# Nanobody variants against a bacterial cupin

The target was a bacterial Cupin type-2 domain-containing protein.

Target sequence: MNVIRLKDAPTYHPPGHVDMRCLRVQGKEAGPSDGLVMNLCHLLPGGSTGMDASPVEKMYLVLEGRVTISNGETEVELDRWDSVRIAAHEPRLVENRTNVPATVLLAMPDPARPAPS

Starting nanobody sequence: EVQLVESGGGLVQAGGSLRLFCAASGFDFSDYIMAWLRQAPGKRREWVALINAEGTTAYAKSVKDRFTISRDNAKNTVSLQMNSLKPEDTAIYFCAKDYGGNGGASGSWGQGTQVTVSS

Backbone model:
Amino acid sequence: MNVIRLKDAPTYHPPGHVDMRCLRVQGKEAGPSDGLVMNLCHLLPGGSTGMDASPVEKMYLVLEGRVTISNGETEVELDRWDSVRIAAHEPRLVENRTNVPATVLLAMPDPARPAPS
Amino acid sequence: EVQLVESGGGLVQAGGSLRLFCAASGFDFSDYIMAWLRQAPGKRREWVALINAEGTTAYAKSVKDRFTISRDNAKNTVSLQMNSLKPEDTAIYFCAKDYGGNGGASGSWGQGTQVTVSS
């Protein structure tokens, strides 16, 4: 059992992110895992990931506020407790277009630890 | 100053191929996500393809399996190989840096290159 308190969660700085604070809450810098990574991202008003893609799937869950998520074709607004799955190689933009902070949970496989065949 | 210069556009028959090029300068090219956008007459600019710093690619549904984005970090260039071209691919094509952030306002793009696909 590995416990991370939010006050002790390591920060990380993804390329292309603007006005965001991203925390590793489990896996990678935050401790051992067999292949899962869990991150918590705070977005200031206007905060954005930029349009990017990943070799692994990602799942977002809104914990606070409202975010807009786009794959370049479809755009949706997600409120607290709403979730979305982004496929591997699917484009993704997450943006806070509101005047208040937002928080999302990101779960994904560790790209450096490929899943067993 | 960020500069993006597109080239390689032209007139091509449906089913044909073109290769677009983008020369980039004024920023640390290898660190940034690069993209291709397009704008048809009377339509909004739309995203076509991206390639990130790690080489991960993504494509709009309408061009997937027909278009291939690539980058050459030694030459600071991005290219778009366009195969099996259709008349609906007719547009001005733009090379972009950091597309989509801040409601699309944070990106930089060039003057564009015209691609015209005749039936």

All structures and outcomes here were predicted rather than measured, so real binding may differ.

## 1. p.Ala58Ser

In the starting design, the first baseline, binder Ala58 (numbered sequentially) lay in CDR2 against target Pro91. The variant with serine there ranked worse. Ser58 kept that contact and added a hydrogen bond to the backbone of target His89, but burying a hydroxyl may have cost more than the bond returned.

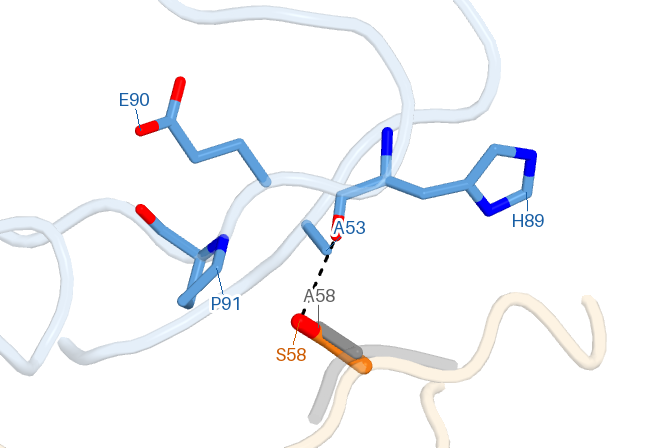
The edit p.Ala58Ser near target His89 and Pro91, with the old side chain gray, the new one orange and target residues blue. These views use one predicted model apiece and draw its polar contacts as dashes; the description keeps to bonds found in a majority of the models.

## 2. p.Thr56Val

Valine replaced CDR2 Thr56, which rested on target Ala53 and Ser54. The edit was predicted to be tolerated, without a gain, and the baseline stayed. Val56 kept these contacts and reached target Pro55. The two side chains have similar shapes, so the hydroxyl probably mattered little.

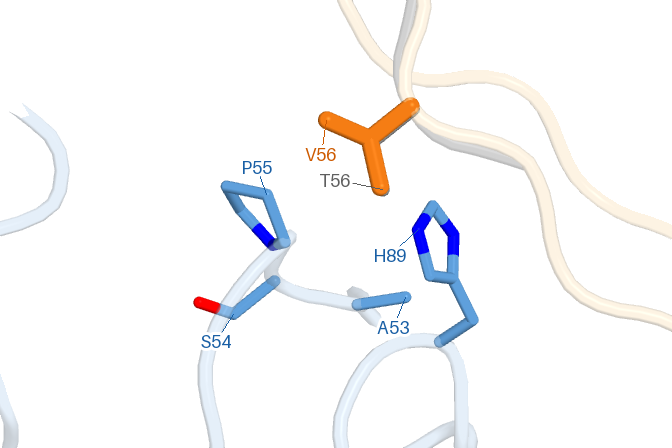
Binder p.Thr56Val beside target Ala53, Ser54 and Pro55.

## 3. p.Gly101Asp

Gly101 in CDR3, which only grazed target Ser48, Leu93 and Glu95, became aspartate. The predicted loss was large. The variant could not be placed reliably on the target; crowding, or repulsion from target Glu95, might have been responsible.

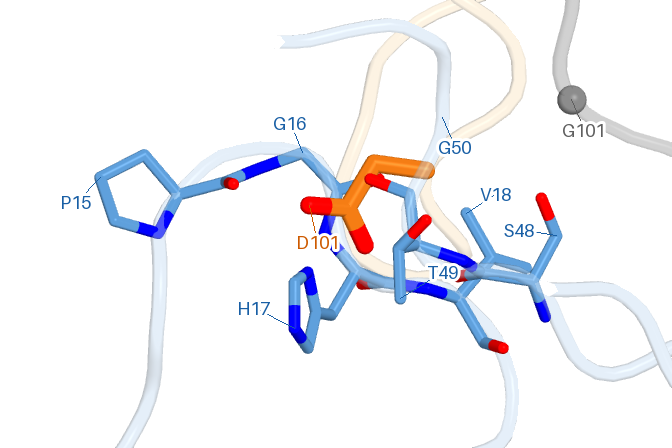
Binder p.Gly101Asp laid onto the earlier pose, near target Gly16, Val18 and Ser48.

## 4. p.Thr56Phe

This edit put phenylalanine in place of binder Thr56, over target Ala53 and Ser54. It was expected to hurt. No dependable arrangement of the complex emerged, perhaps because the ring was too bulky for the site.

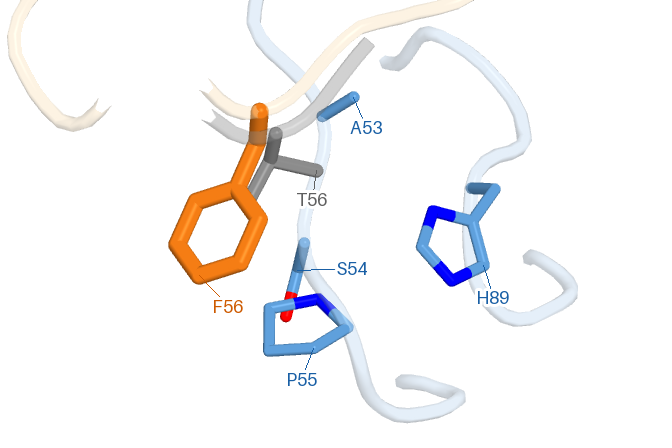
Binder p.Thr56Phe with target Ala53, Ser54, Pro55 and His89.

## 5. p.Asn102Arg

CDR3 Asn102, whose backbone hydrogen-bonded to target Glu95, was changed to arginine. The variant ranked better and became the baseline. Arg102 made the same backbone bond, so the contacts did not explain the gain, although a positive charge near the glutamate may have helped.

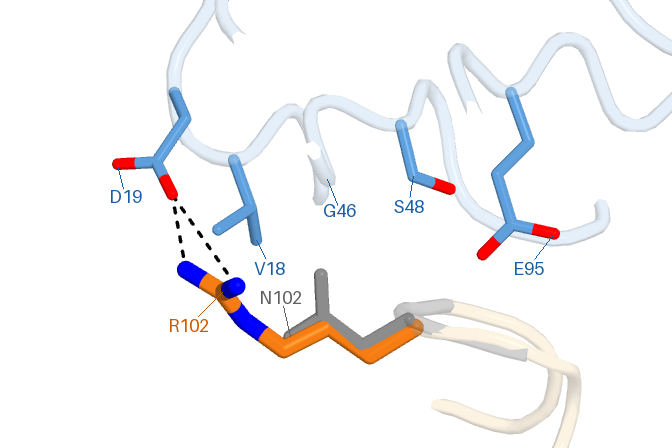
Binder p.Asn102Arg near target Asp19, Ser48 and Glu95.

## 6. p.Gly100Lys

Lysine replaced CDR3 Gly100, which lightly brushed target Gly50, Met51 and Leu93. The ranking was essentially unchanged, and the edit was not kept. Lys100 hydrogen-bonded to the backbone of target Gly16, possibly just offsetting the cost of ordering a flexible side chain.

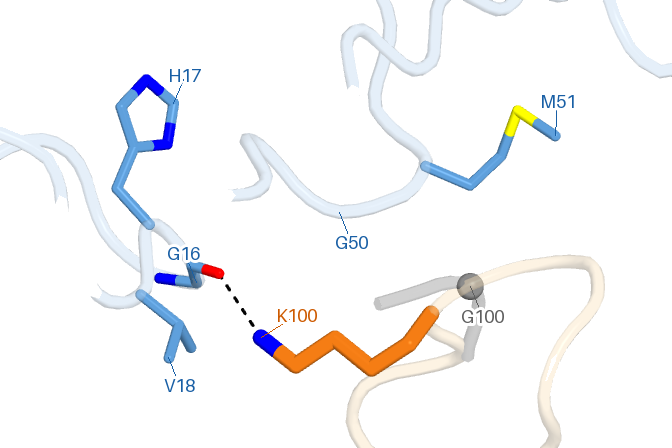
Binder p.Gly100Lys near target Gly16, Gly50 and Met51.

## 7. p.Ala58Phe

Binder Ala58, in contact with target Pro91, became phenylalanine. This was predicted to be severely damaging. The complex had no trustworthy geometry, suggesting that a space suited to a methyl group could not hold a ring.

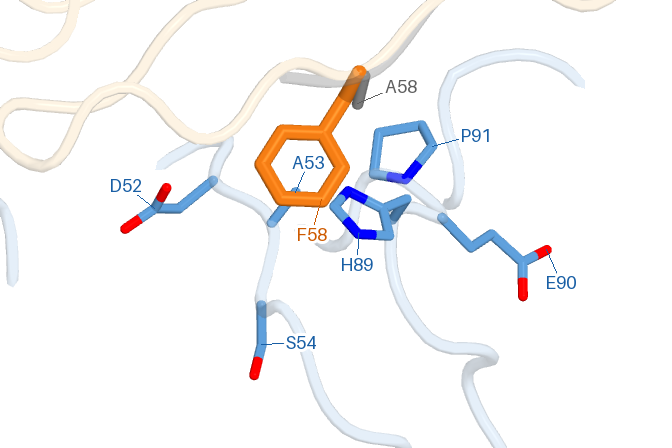
Binder p.Ala58Phe superimposed on the earlier pose, beside target His89 and Pro91.

## 8. p.Thr56Tyr

Tyrosine took the place of binder Thr56 against target Ala53 and Ser54. A predicted loss followed. Tyr56 leaned on target Pro55 instead, and binder Thr57 lost its backbone hydrogen bond to target His89. The ring probably nudged CDR2 out of position.

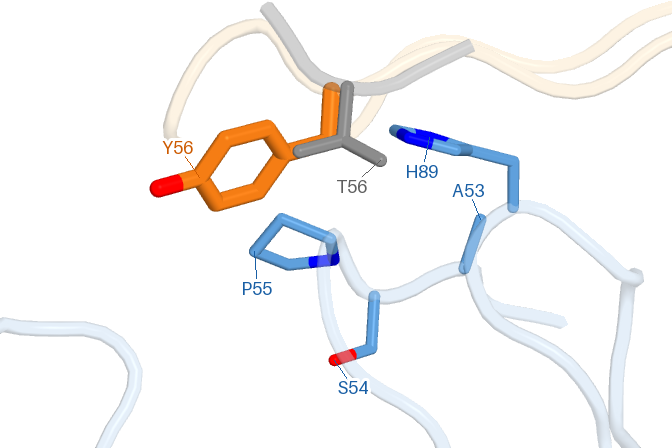
Binder p.Thr56Tyr with target Ala53, Ser54, Pro55 and His89.

## 9. p.Asn52Tyr

CDR2 Asn52 hydrogen-bonded to target Asp52 and to the backbone of target Ala53. With tyrosine in its place, the variant ranked far worse. Its position on the target was uncertain, plausibly because a long aromatic group could not reproduce the bonds of a short amide.

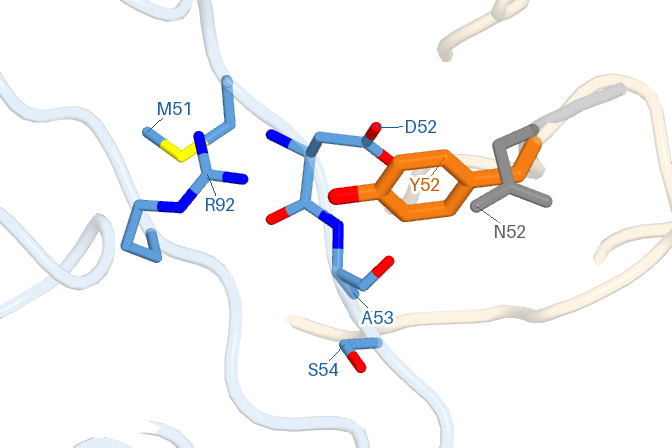
Binder p.Asn52Tyr laid onto the earlier pose, near target Asp52 and Ala53.

## 10. p.Gly103Met

Gly103 in CDR3, marginally in contact with target Glu95, became methionine. The predicted effect was neutral, so glycine stayed. Met103 lay against target Glu95 and Arg97 and bonded to the glutamate through its backbone, but these contacts apparently brought little net benefit.

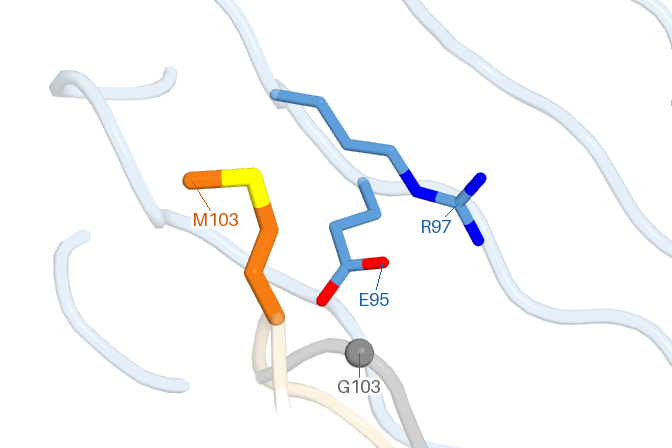
Binder p.Gly103Met beside target Glu95 and Arg97.

## 11. p.Ala58Arg

Arginine replaced binder Ala58 next to target Pro91. The edit was expected to hurt badly. As with phenylalanine, no reliable placement was found, which pointed to size as the shared problem.

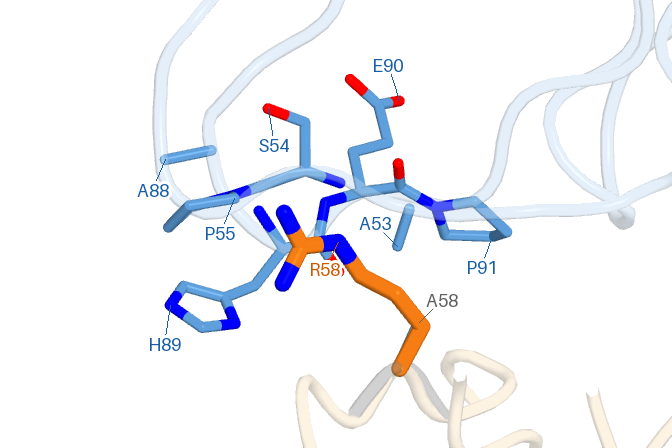
Binder p.Ala58Arg overlaid on the earlier pose, near target His89, Glu90 and Pro91.

## 12. p.Gly100Arg

Binder Gly100, with its faint contacts to target Gly50, Met51 and Leu93, was changed to arginine. This was predicted to be advantageous, and it joined Arg102 in the baseline. Arg100 hydrogen-bonded to the target backbone at Gly16 and Ser48 and to the Ser48 side chain, while resting on target Val18. Its broad guanidinium group probably bridged acceptors that lysine could not span.

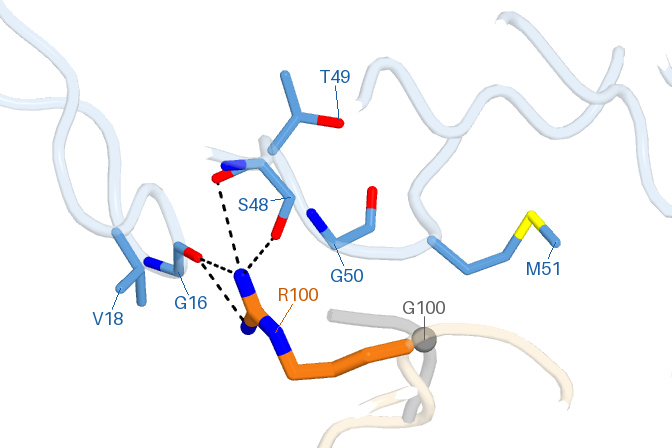
Binder p.Gly100Arg among target Gly16, Val18 and Ser48.

## 13. p.Arg100Gln

Glutamine replaced binder Arg100, which engaged target Gly16, Val18 and Ser48. The variant ranked worse. Gln100 still bonded to the target's Gly16 backbone and Ser48 side chain, but lost the Ser48 backbone bond and the Val18 contact, likely through its shorter reach.

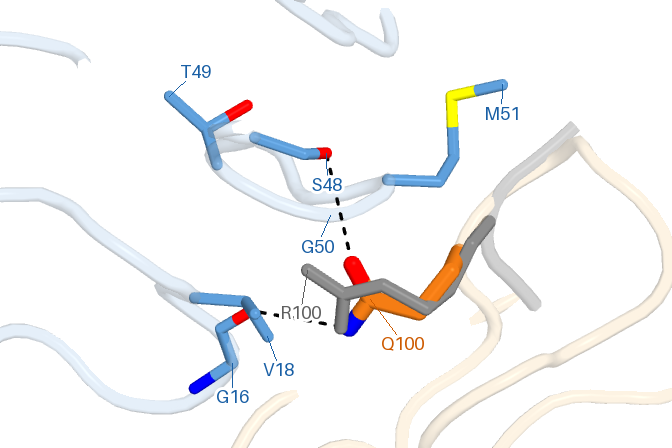
Binder p.Arg100Gln near target Gly16, Val18 and Ser48.

## 14. p.Thr56Met

Binder Thr56, seated on target Ala53 and Ser54, became methionine. The result was a predicted loss. Met56 touched target Ala53, Pro55 and His89; elsewhere, binder Trp47 reached target Gly72 and binder Arg102 formed a salt bridge with target Glu75. However, the hydrogen bonds from binder Asn52 to target Ala53 and from binder Thr57 to target His89 disappeared. Their loss seemingly outweighed the additions.

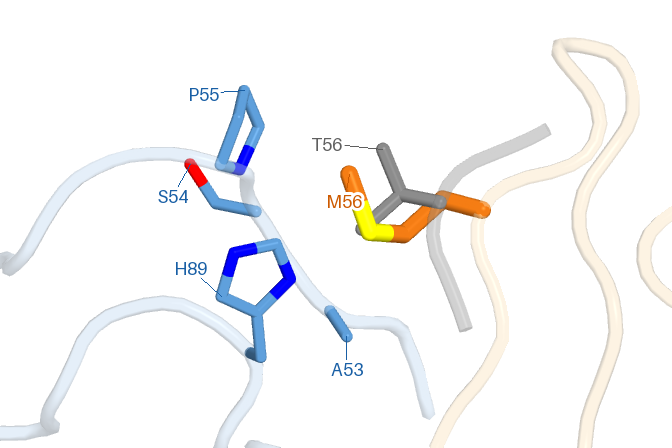
Binder p.Thr56Met beside target Ala53, Pro55 and His89.

## 15. p.Gly101Arg

Arginine replaced binder Gly101, which in this baseline only skimmed target Leu93. The edit was predicted to be damaging. Arg101 formed a salt bridge with target Glu75 but sat near the positive target Arg97, and binder Arg100 lost its bond to the target Ser48 backbone. Since aspartate also fared poorly, this position may have needed glycine's small size or flexibility.

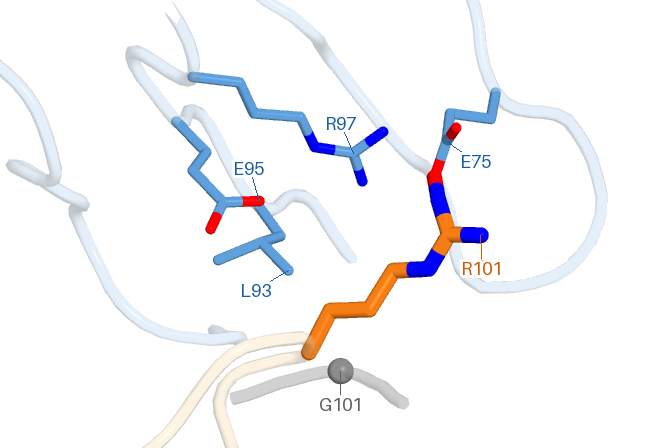
Binder p.Gly101Arg with target Glu75, Leu93, Glu95 and Arg97.

## 16. p.Gly104Arg

CDR3 Gly104 had no consistent contact with the target. Changing it to arginine was expected to help, and the variant became the baseline. Arg104 formed a salt bridge with target Glu95, so the gain likely came from bringing a complementary charge within reach.

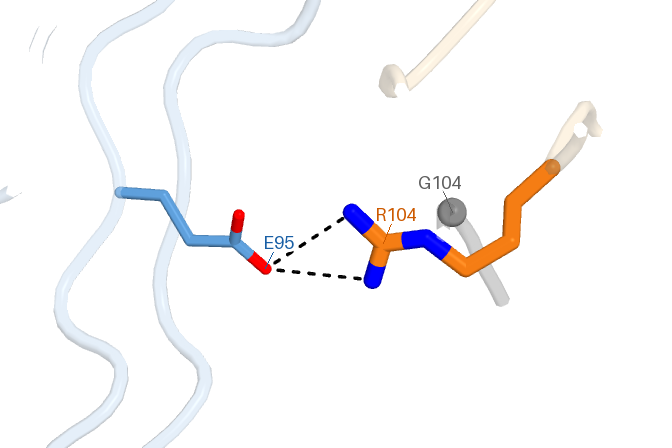
Binder p.Gly104Arg and target Glu95.

## 17. p.Arg100Leu

Binder Arg100, bonded to target Gly16 and Ser48 and lying on target Val18, became leucine. This variant ranked worse. Leu100 made only glancing contact with those residues and with target Gly50 and Leu93. A nonpolar side chain cannot donate hydrogen bonds, which probably accounted for the loss.

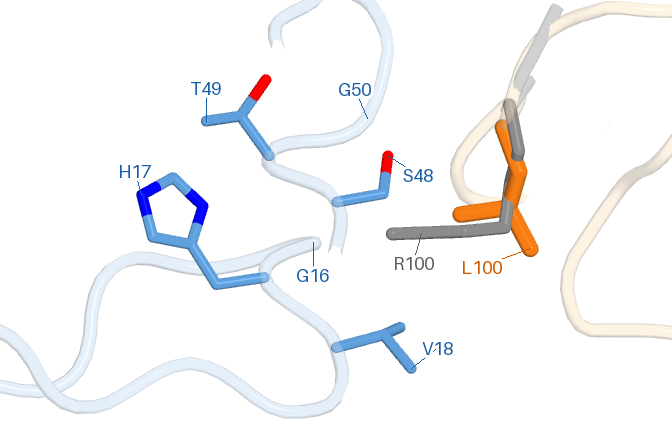
Binder p.Arg100Leu near target Gly16, Val18, Ser48 and Gly50.

## 18. p.Leu50Trp

Tryptophan replaced CDR2 Leu50, which nestled against target Met51 and Asp52. A large predicted loss resulted. No convincing placement remained, suggesting that the indole ring did not fit between the proteins.

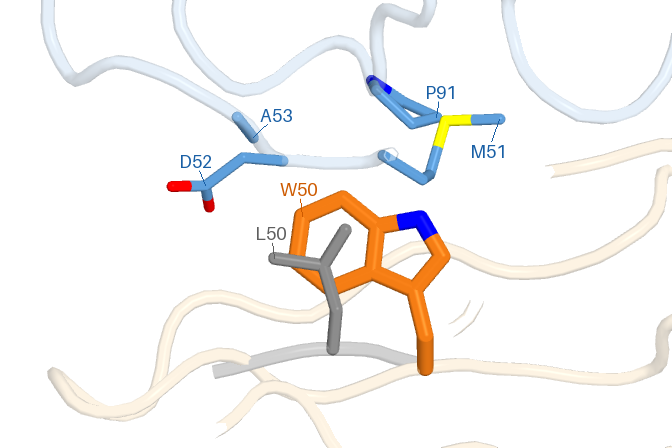
Binder p.Leu50Trp with target Met51, Asp52, Ala53 and Pro91.

## The best design and what the predictions favored

The best design was variant 16, carrying p.Gly100Arg, p.Asn102Arg and p.Gly104Arg. It ranked far better than the start, and its interface was predicted with confidence.

Final sequence: EVQLVESGGGLVQAGGSLRLFCAASGFDFSDYIMAWLRQAPGKRREWVALINAEGTTAYAKSVKDRFTISRDNAKNTVSLQMNSLKPEDTAIYFCAKDYRGRGRASGSWGQGTQVTVSS

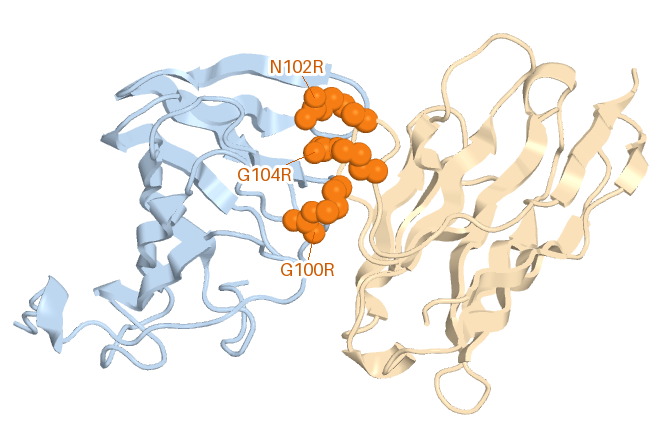
The final complex, with the target pale blue, the binder pale orange and the side chains from p.Gly100Arg, p.Asn102Arg and p.Gly104Arg as orange spheres.

In CDR3, the predictions favored arginine at particular sites. At binder position 100 it reached the target loops at Gly16, Val18 and Ser48, and lysine, glutamine and leucine did not match it. Binder Arg102 and Arg104 formed salt bridges with target Glu95 in the final complex, although Arg102 also lay against the like-charged target Arg97. Binder position 101 fared better as glycine than with either charge.

In CDR2, the predictions favored the existing close fit: Leu50 on target Met51 and Asp52, Asn52 bonding to target Asp52 and Ala53, a compact threonine or valine at position 56, and the small Ala58 against target Pro91.

Unedited binder residues completed the interface, though their preferences went untested. Ile33 met target Asp52 and Trp47 met target Pro91, while the backbones of Thr57, Lys61 and Tyr99 hydrogen-bonded to target His89, Glu73 and Met51, respectively.

The predictions disfavored bulky replacements at binder positions 50, 52, 56 and 58, and even serine at 58. They also disfavored edits that gained new contacts at the expense of existing hydrogen bonds.